# Substitutions in a nanobody against an acyl carrier protein

Our target is an acyl carrier protein from Pseudomonas.

Target sequence: MNRNEIQQHVFNTIGRILVDKSEIHEDSSFKDLMLDEDDVNELFKQLQDDYGFEFPAAVKLRAVEKPEELILPMLVDLILMLKKDQPKRSGEKTEGTSKE

Starting nanobody, numbered sequentially along the chain: QVQLQESGGGLVQPGGSLRLSCAASGSLSSMKAVGWYRQAPGKQREQVATIFSDEFIYYADSVKGRFTISRDNAKNTVYLQMNSLKPEDTAVYYCNAKGIDPYQNLTESWGQGTQVTVSS

Every structure we discuss is a computed model, and every effect on binding is an estimate that no experiment has tested.

## Phe56→Val

We begin with Phe56→Val in the binder's CDR2 loop. The phenylalanine ring rests against the target's helical residues Ala58, Val59, Arg62, Met74 and Leu78.

The modeling suggests that this substitution greatly loosens binding. The mutant has no reliable placement on the target, probably because a short, branched valine cannot span the surface that the ring covers. The starting design remains our parent sequence, the one on which the next mutant is built.

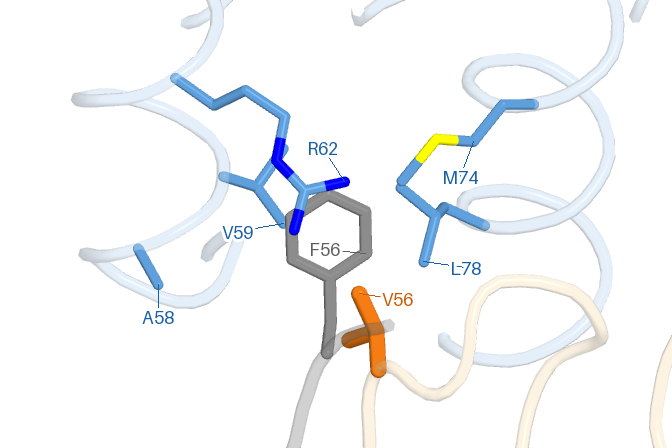
Phe56→Val, with the old side chain in gray, the new one in orange, and target Ala58, Val59, Arg62, Met74 and Leu78 in blue. The close-ups each come from a single predicted structure, whose polar contacts are dashed; the description keeps to bonds found in a majority of the models.

## Ile100→Tyr

Over in CDR3, we have Ile100→Tyr. The isoleucine lies against the target's Arg3, Leu80 and Met81.

The predicted interface is less stable than the parent's. Tyrosine keeps those partners and adds packing and a hydrogen bond to target Asp77. However, binder Lys32 loses its salt bridge to that same aspartate, and binder Gln104 parts from target Asn4. The new bond may come at the price of better interactions, and Ile100 stays.

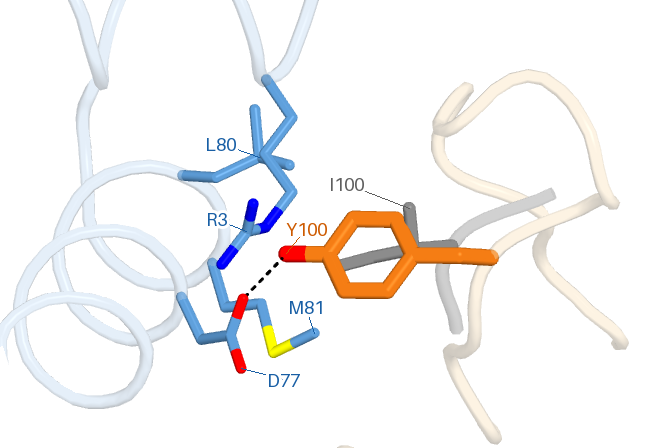
Ile100→Tyr beside target Arg3, Asp77, Leu80 and Met81.

## Asp54→Gly

Asp54→Gly removes a CDR2 side chain that has no consistent contact with the target.

The computed binding call is essentially unchanged. The glycine backbone forms a hydrogen bond to target Arg62, while binder Glu55 gives up its salt bridge to that arginine. One polar interaction seems to offset the other, and the parent sequence stands.

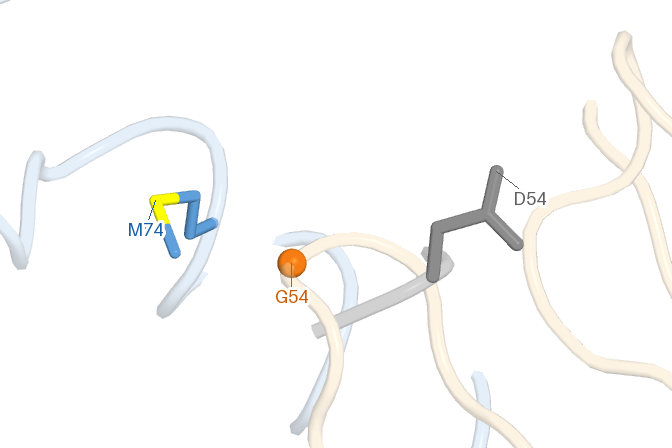
Asp54→Gly near target Met74, with the parent laid onto the mutant's pose.

## Ala33→Asp

In CDR1, Ala33→Asp puts a carboxylate where a methyl group touches target Met81.

This mutant's predicted grip is far looser, and no dependable complex emerges. A likely reason is that aspartate must shed water to sit against methionine, which offers no charge in return. We keep Ala33.

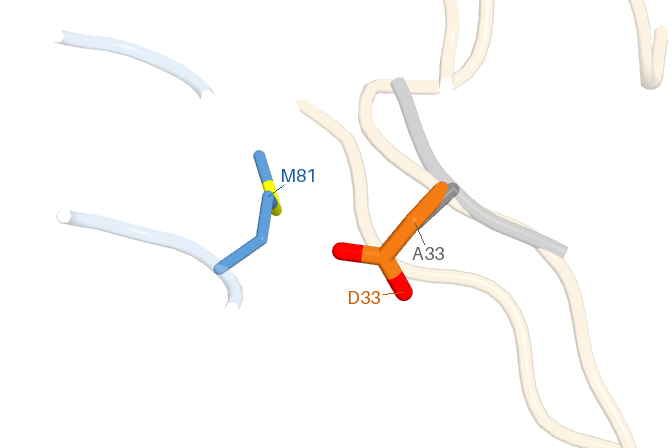
Ala33→Asp beside target Met81, with the mutant laid onto the parent's pose.

## Ile100→Pro

Ile100→Pro takes us back to the binder residue that meets target Arg3, Leu80 and Met81.

The predicted verdict on binding is much worse, with no trustworthy pose to inspect. Proline restricts the backbone and lacks an amide hydrogen, so it may distort CDR3 as well as remove isoleucine's packing. The substitution is dropped.

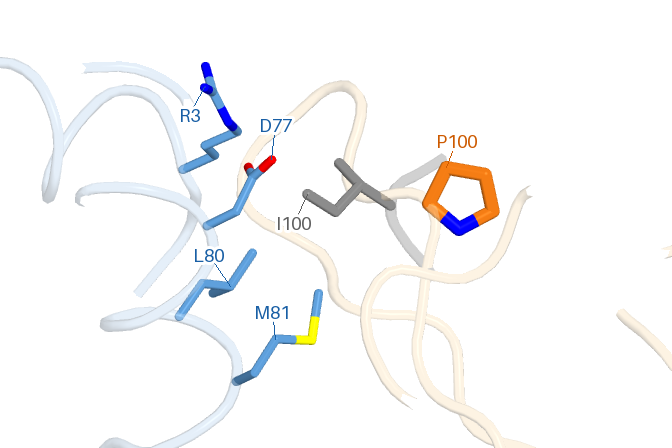
Ile100→Pro on the parent's pose, with target Arg3, Asp77, Leu80 and Met81.

## Ile100→Phe

Ile100→Phe offers that same patch of target Arg3, Leu80 and Met81 an aromatic ring with no hydroxyl.

The modeled complex suggests looser binding than with the parent sequence. The ring reaches those residues and target Asp77, and binder Phe56 picks up target Leu70. But binder Gln104 and Leu106 lose touch with target Asn4 and Leu80, respectively. Together with tyrosine, this hints that a ring here crowds the rest of CDR3, so isoleucine remains.

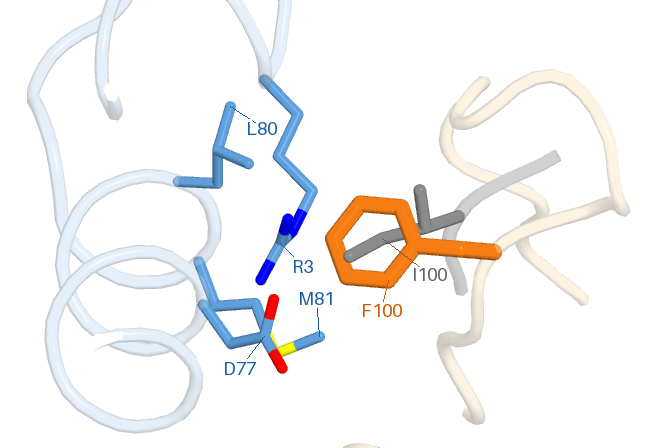
Ile100→Phe among target Arg3, Asp77, Leu80 and Met81.

## Phe52→Leu, Gly99→Asp, Asn105→Lys and Leu106→Phe

This mutant combines Phe52→Leu in CDR2 with Gly99→Asp, Asn105→Lys and Leu106→Phe in CDR3. In the parent, Phe52 contacts target Leu78, Met81 and Leu82, and Leu106 contacts target Leu80 and Met81. Gly99 only grazes target Met81, as Asn105 does target Asn2.

The interface is predicted to be far less stable, and the binder finds no convincing position. From this mutant alone we cannot tell which substitution is responsible. The parent sequence is unchanged.

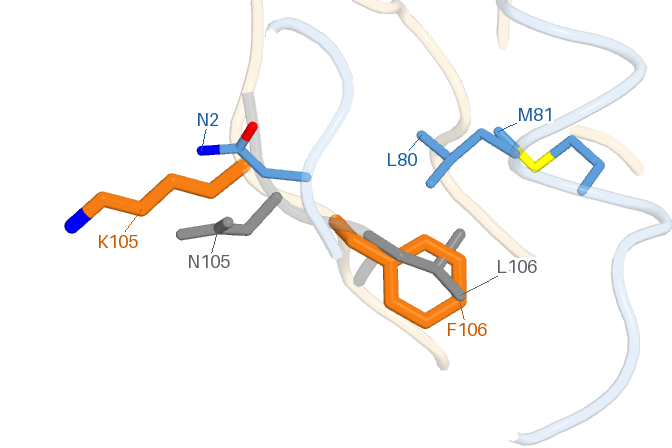
Leu106→Phe and Asn105→Lys on the parent's pose, with target Asn2, Leu80 and Met81.

## Ala33→Leu

With Ala33→Leu, the small CDR1 side chain against target Met81 becomes a larger hydrophobic one.

The computed call is greatly weakened binding, without a credible bound structure. Leucine and aspartate differ in polarity but both exceed alanine in size, which suggests that space here is tight. Alanine stays.

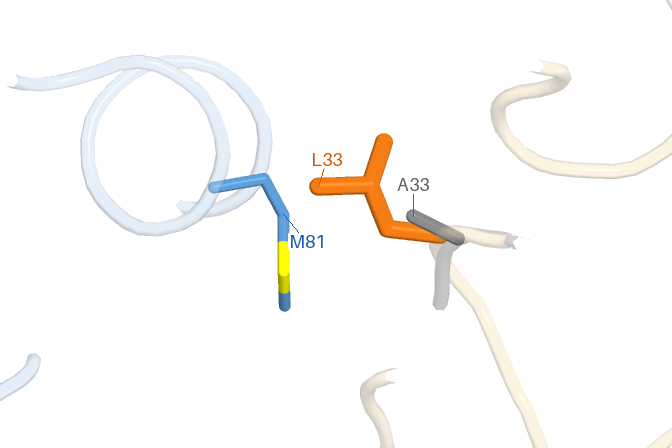
Ala33→Leu on the parent's pose, beside target Met81.

## Leu106→Phe

Now we see Leu106→Phe by itself. This CDR3 leucine sits against target Leu80 and Met81.

The mutant's expected grip is far looser, and its placement is uncertain. A rigid, flat ring probably fits poorly where leucine meets the helix. This substitution could be enough to explain the earlier combined mutant, although that does not clear its companions. We retain Leu106.

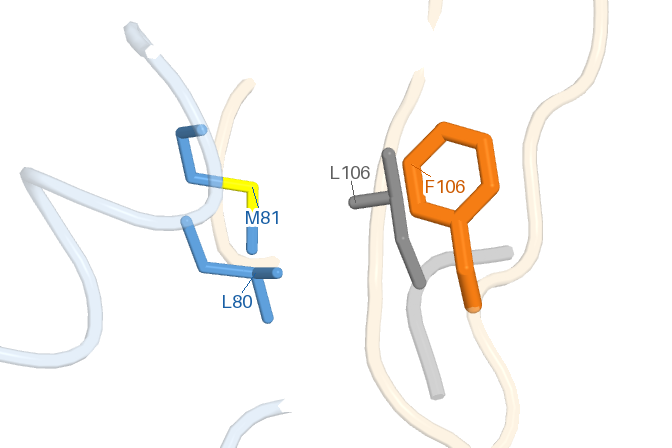
Leu106→Phe on the parent's pose, with target Leu80 and Met81.

## Phe56→Ile, Ile57→Phe, Asn105→Tyr and Leu106→Phe

Here Phe56→Ile and Ile57→Phe in CDR2 accompany Asn105→Tyr and Leu106→Phe in CDR3. Phe56 covers target Ala58, Val59, Arg62, Met74 and Leu78, and Leu106 meets target Leu80 and Met81. Ile57 and Asn105 merely brush target Pro56 and Asn2, respectively.

The modeled verdict on binding is much worse, and no well-defined complex forms. The mutant loses the ring at 56 and carries Phe106, so either is a plausible cause, but we cannot divide the blame. None of these substitutions goes forward.

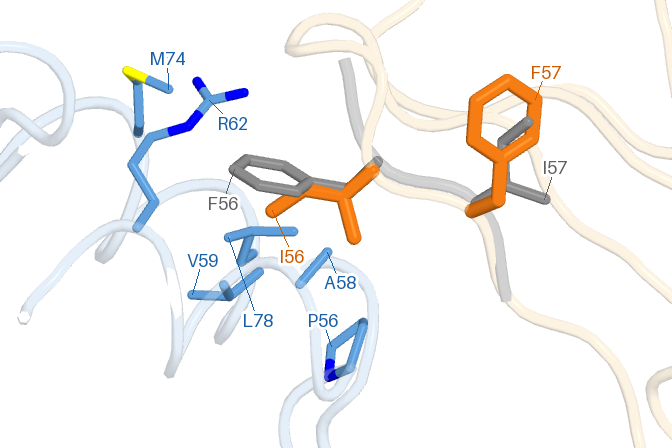
Phe56→Ile and Ile57→Phe on the parent's pose, with target Pro56, Ala58, Val59, Arg62, Met74 and Leu78.

## Phe52→Leu

Next comes Phe52→Leu alone, replacing the CDR2 ring that leans on target Leu78, Met81 and Leu82.

The modeled complex suggests that this tightens binding. Leucine touches the same residues, so the contacts do not explain the gain; perhaps a smaller, more flexible side chain settles more easily against the helix. Notice that its benefit is hidden in the earlier combination. This mutant becomes the parent sequence.

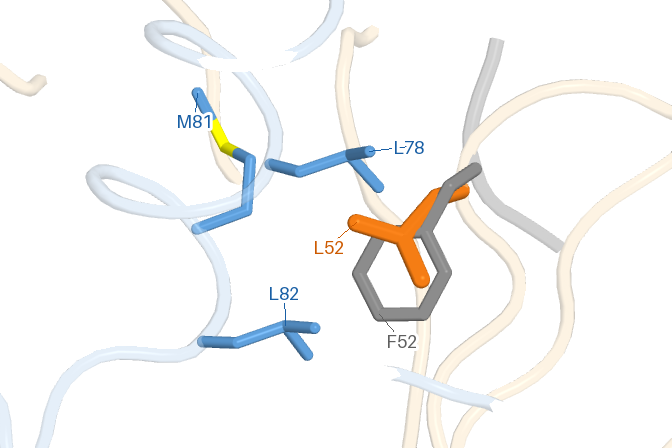
Phe52→Leu against target Leu78, Met81 and Leu82.

## Asn105→Asp

Asn105→Asp adds a negative charge to CDR3 with little change in shape. In our current parent, the asparagine forms a hydrogen bond to target Asn2.

The modeled interface is plausibly as stable as before. Aspartate keeps the hydrogen bond, which may be why the exchange is tolerated, although binder Phe56 loses contact with target Leu78. The parent sequence stands.

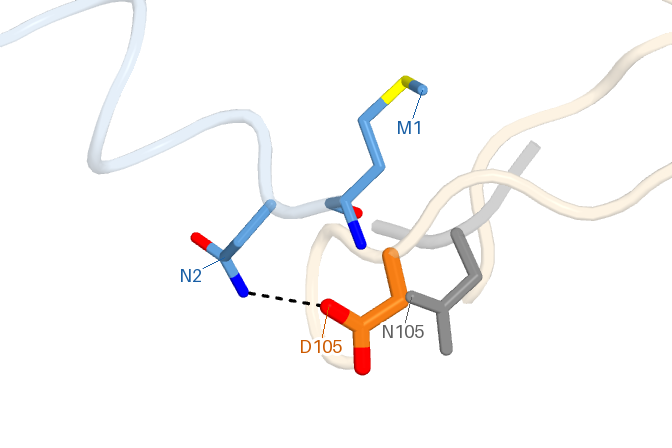
Asn105→Asp near target Met1 and Asn2.

## Ser53→Val, Asp54→Gly, Tyr58→Ile and Asn105→Asp

This mutant joins Ser53→Val, Asp54→Gly and Tyr58→Ile in CDR2 with Asn105→Asp in CDR3. Neither Ser53 nor Asp54 has a regular partner on the target. Tyr58 touches target Leu82, and Asn105 bonds to target Asn2.

The computed binding call is greatly improved. Val53 now nestles against target Met74, Asp77 and Leu78, and the Gly54 backbone forms a hydrogen bond to target Arg62. Ile58 meets target Pro56, while Asp105 keeps the bond to Asn2. Elsewhere, binder Lys32 gains packing on Asp77, and binder Leu52 and Ile100 lose theirs on target Met81.

Because Gly54 and Asp105 each look neutral alone, we suspect the new hydrophobic packing, though this mutant isolates nothing. All four substitutions enter the parent sequence.

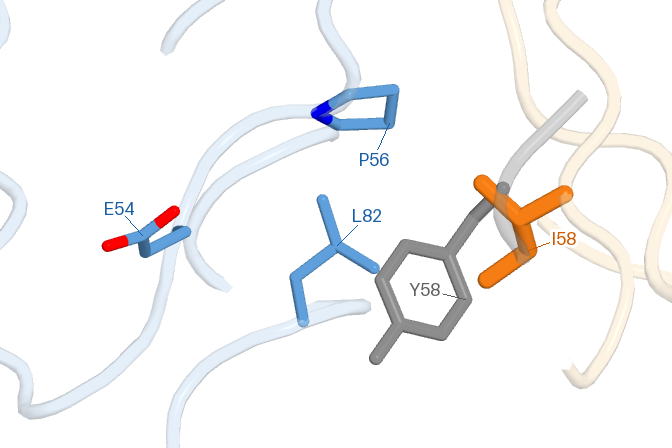
Tyr58→Ile with target Glu54, Pro56 and Leu82.

## Tyr103→Ser

Tyr103→Ser removes a large ring from CDR3, at a residue whose backbone forms a hydrogen bond to target Asn2.

The predicted grip is about as tight as before. Serine makes the same backbone bond, so the ring apparently adds little. We carry on with Tyr103.

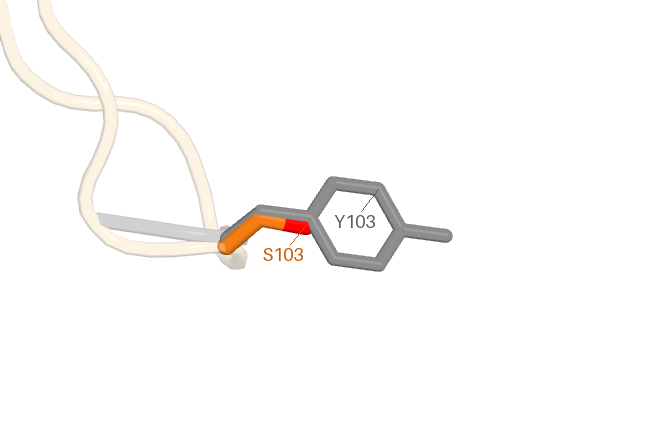
Tyr103→Ser, with no target residue near enough to be drawn.

## Val53→Ser

Val53→Ser restores the original residue where valine contacts target Met74, Asp77 and Leu78.

The predicted verdict on binding is much worse. Serine only skims those residues, and although binder Leu52 and Phe56 regain target Met81 and Met74, respectively, that does not compensate. This single substitution isolates Val53 as an important contributor in this parent, probably because its methyl groups fill a largely nonpolar space that serine leaves open. Valine stays.

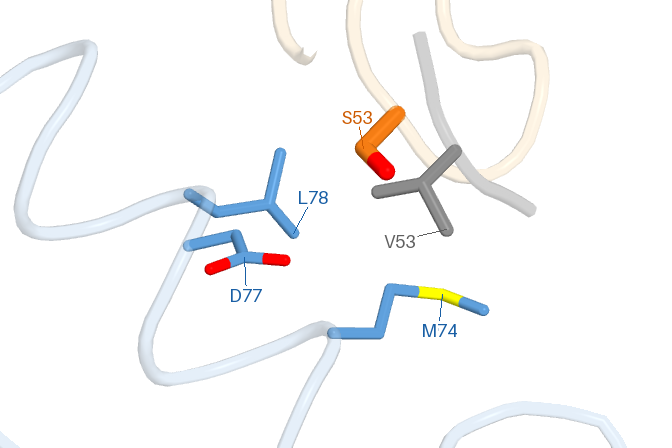
Val53→Ser beside target Met74, Asp77 and Leu78.

## Leu52→Ile, Val53→His, Gly99→Leu and Tyr103→Phe

Now Leu52→Ile and Val53→His in CDR2 come with Gly99→Leu and Tyr103→Phe in CDR3. Leu52 lies on target Leu78 and Leu82, and Val53 on target Met74, Asp77 and Leu78. Gly99 grazes target Met81, and the Tyr103 backbone bonds to target Asn2.

The modeled complex suggests much looser binding, with the binder in a shifted position. Ile52 touches Leu78 and Met81, while His53 contacts Met74 and forms a hydrogen bond to Asp77 but misses Leu78. Leu99 finds no lasting partner, Phe103 keeps the backbone bond, and binder Gly54 loses its bond to target Arg62.

A bulkier, polar histidine may push CDR2 out of place, but the other substitutions could contribute. We keep the parent sequence.

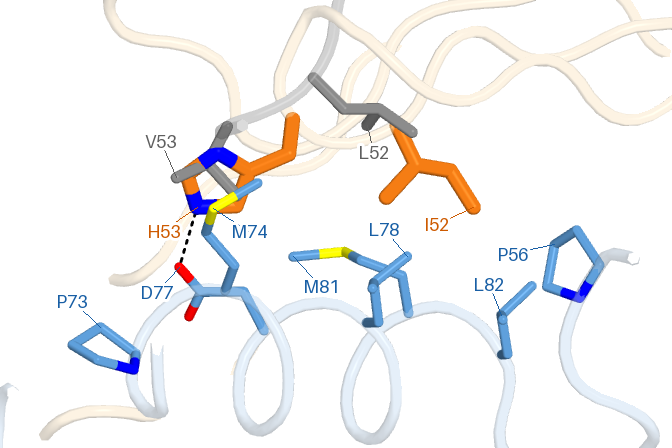
Val53→His and Leu52→Ile with target Pro56, Pro73, Met74, Asp77, Leu78, Met81 and Leu82.

## Met31→Gln

Met31→Gln makes a CDR1 residue more polar. The methionine has no persistent contact with the target.

The predicted interface is about as stable as before. Glutamine does not engage the target either, which likely explains the indifference, and it is not adopted.

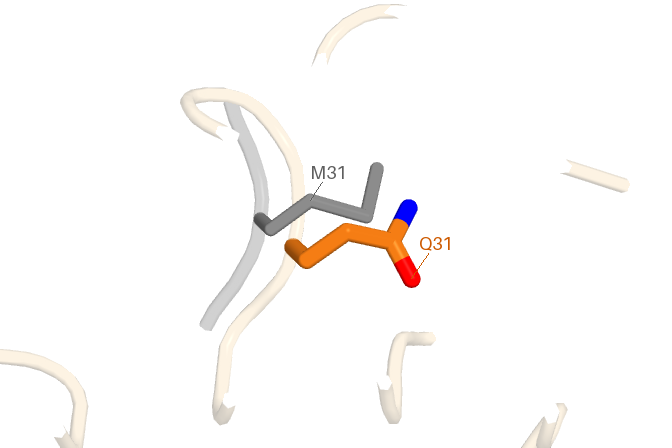
Met31→Gln, with no target residue close enough to appear.

## Glu108→Gln

Glu108→Gln removes a negative charge from a CDR3 position that lacks a steady partner on the target.

The computed binding call is essentially unchanged. Glutamine also makes no lasting contact, so this charge seems to matter little. Glu108 stays.

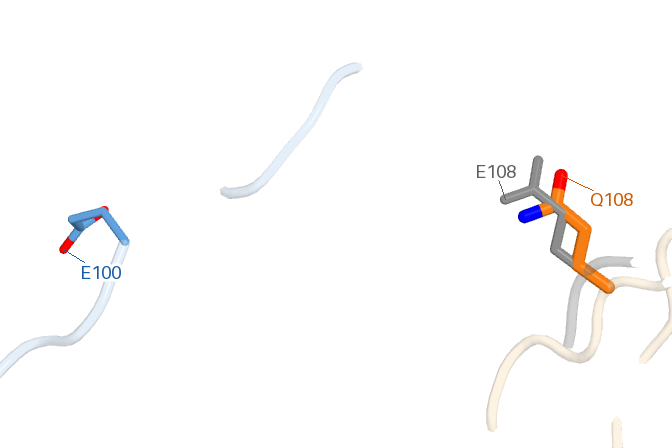
Glu108→Gln near target Glu100.

## The resulting design and what this target favors

The best design overall carries Phe52→Leu, Ser53→Val, Asp54→Gly, Tyr58→Ile and Asn105→Asp. It is predicted to bind far better than the starting nanobody, and its interface is modeled with confidence.

Final sequence: QVQLQESGGGLVQPGGSLRLSCAASGSLSSMKAVGWYRQAPGKQREQVATILVGEFIIYADSVKGRFTISRDNAKNTVYLQMNSLKPEDTAVYYCNAKGIDPYQDLTESWGQGTQVTVSS

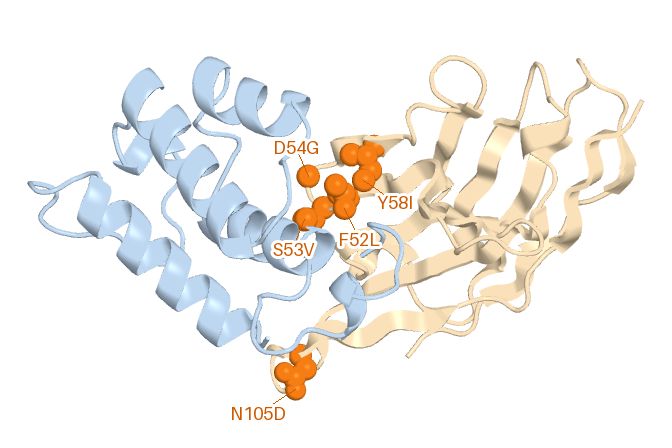
The whole final complex, with the target in pale blue, the binder in pale orange, and side chains that differ from the start as orange spheres.

So what does this target want? The predictions favor closely fitted hydrophobic side chains along its helical surface from Met74 to Leu82. In the binder's CDR2, that means leucine over phenylalanine at 52, valine over serine at 53, and the broad ring of Phe56, which also reaches target Ala58, Val59 and Arg62. Around target Leu80 and Met81, they favor a small alanine at binder position 33 and the aliphatic Ile100 and Leu106.

Polar contacts surround this core. Binder Lys32 pairs with target Asp77, the Gly54 backbone bonds to target Arg62, and binder residues 103 to 105 hold target Asn2 to Asn4, largely through backbone hydrogen bonds. Binder Ile58 touches target Pro56 and binder Lys98 touches target Met81, though neither is tested alone. Binder positions 31, 54, 103, 105 and 108 tolerate the single substitutions tried.

The predictions argue against enlarging Ala33, shrinking Phe56, putting serine at 53, placing aromatic rings at 100 or 106, or introducing proline at 100. Both mutants that add a hydrogen bond to target Asp77 fare worse, so the models appear to favor a snug nonpolar fit that preserves neighboring contacts over an extra polar bond.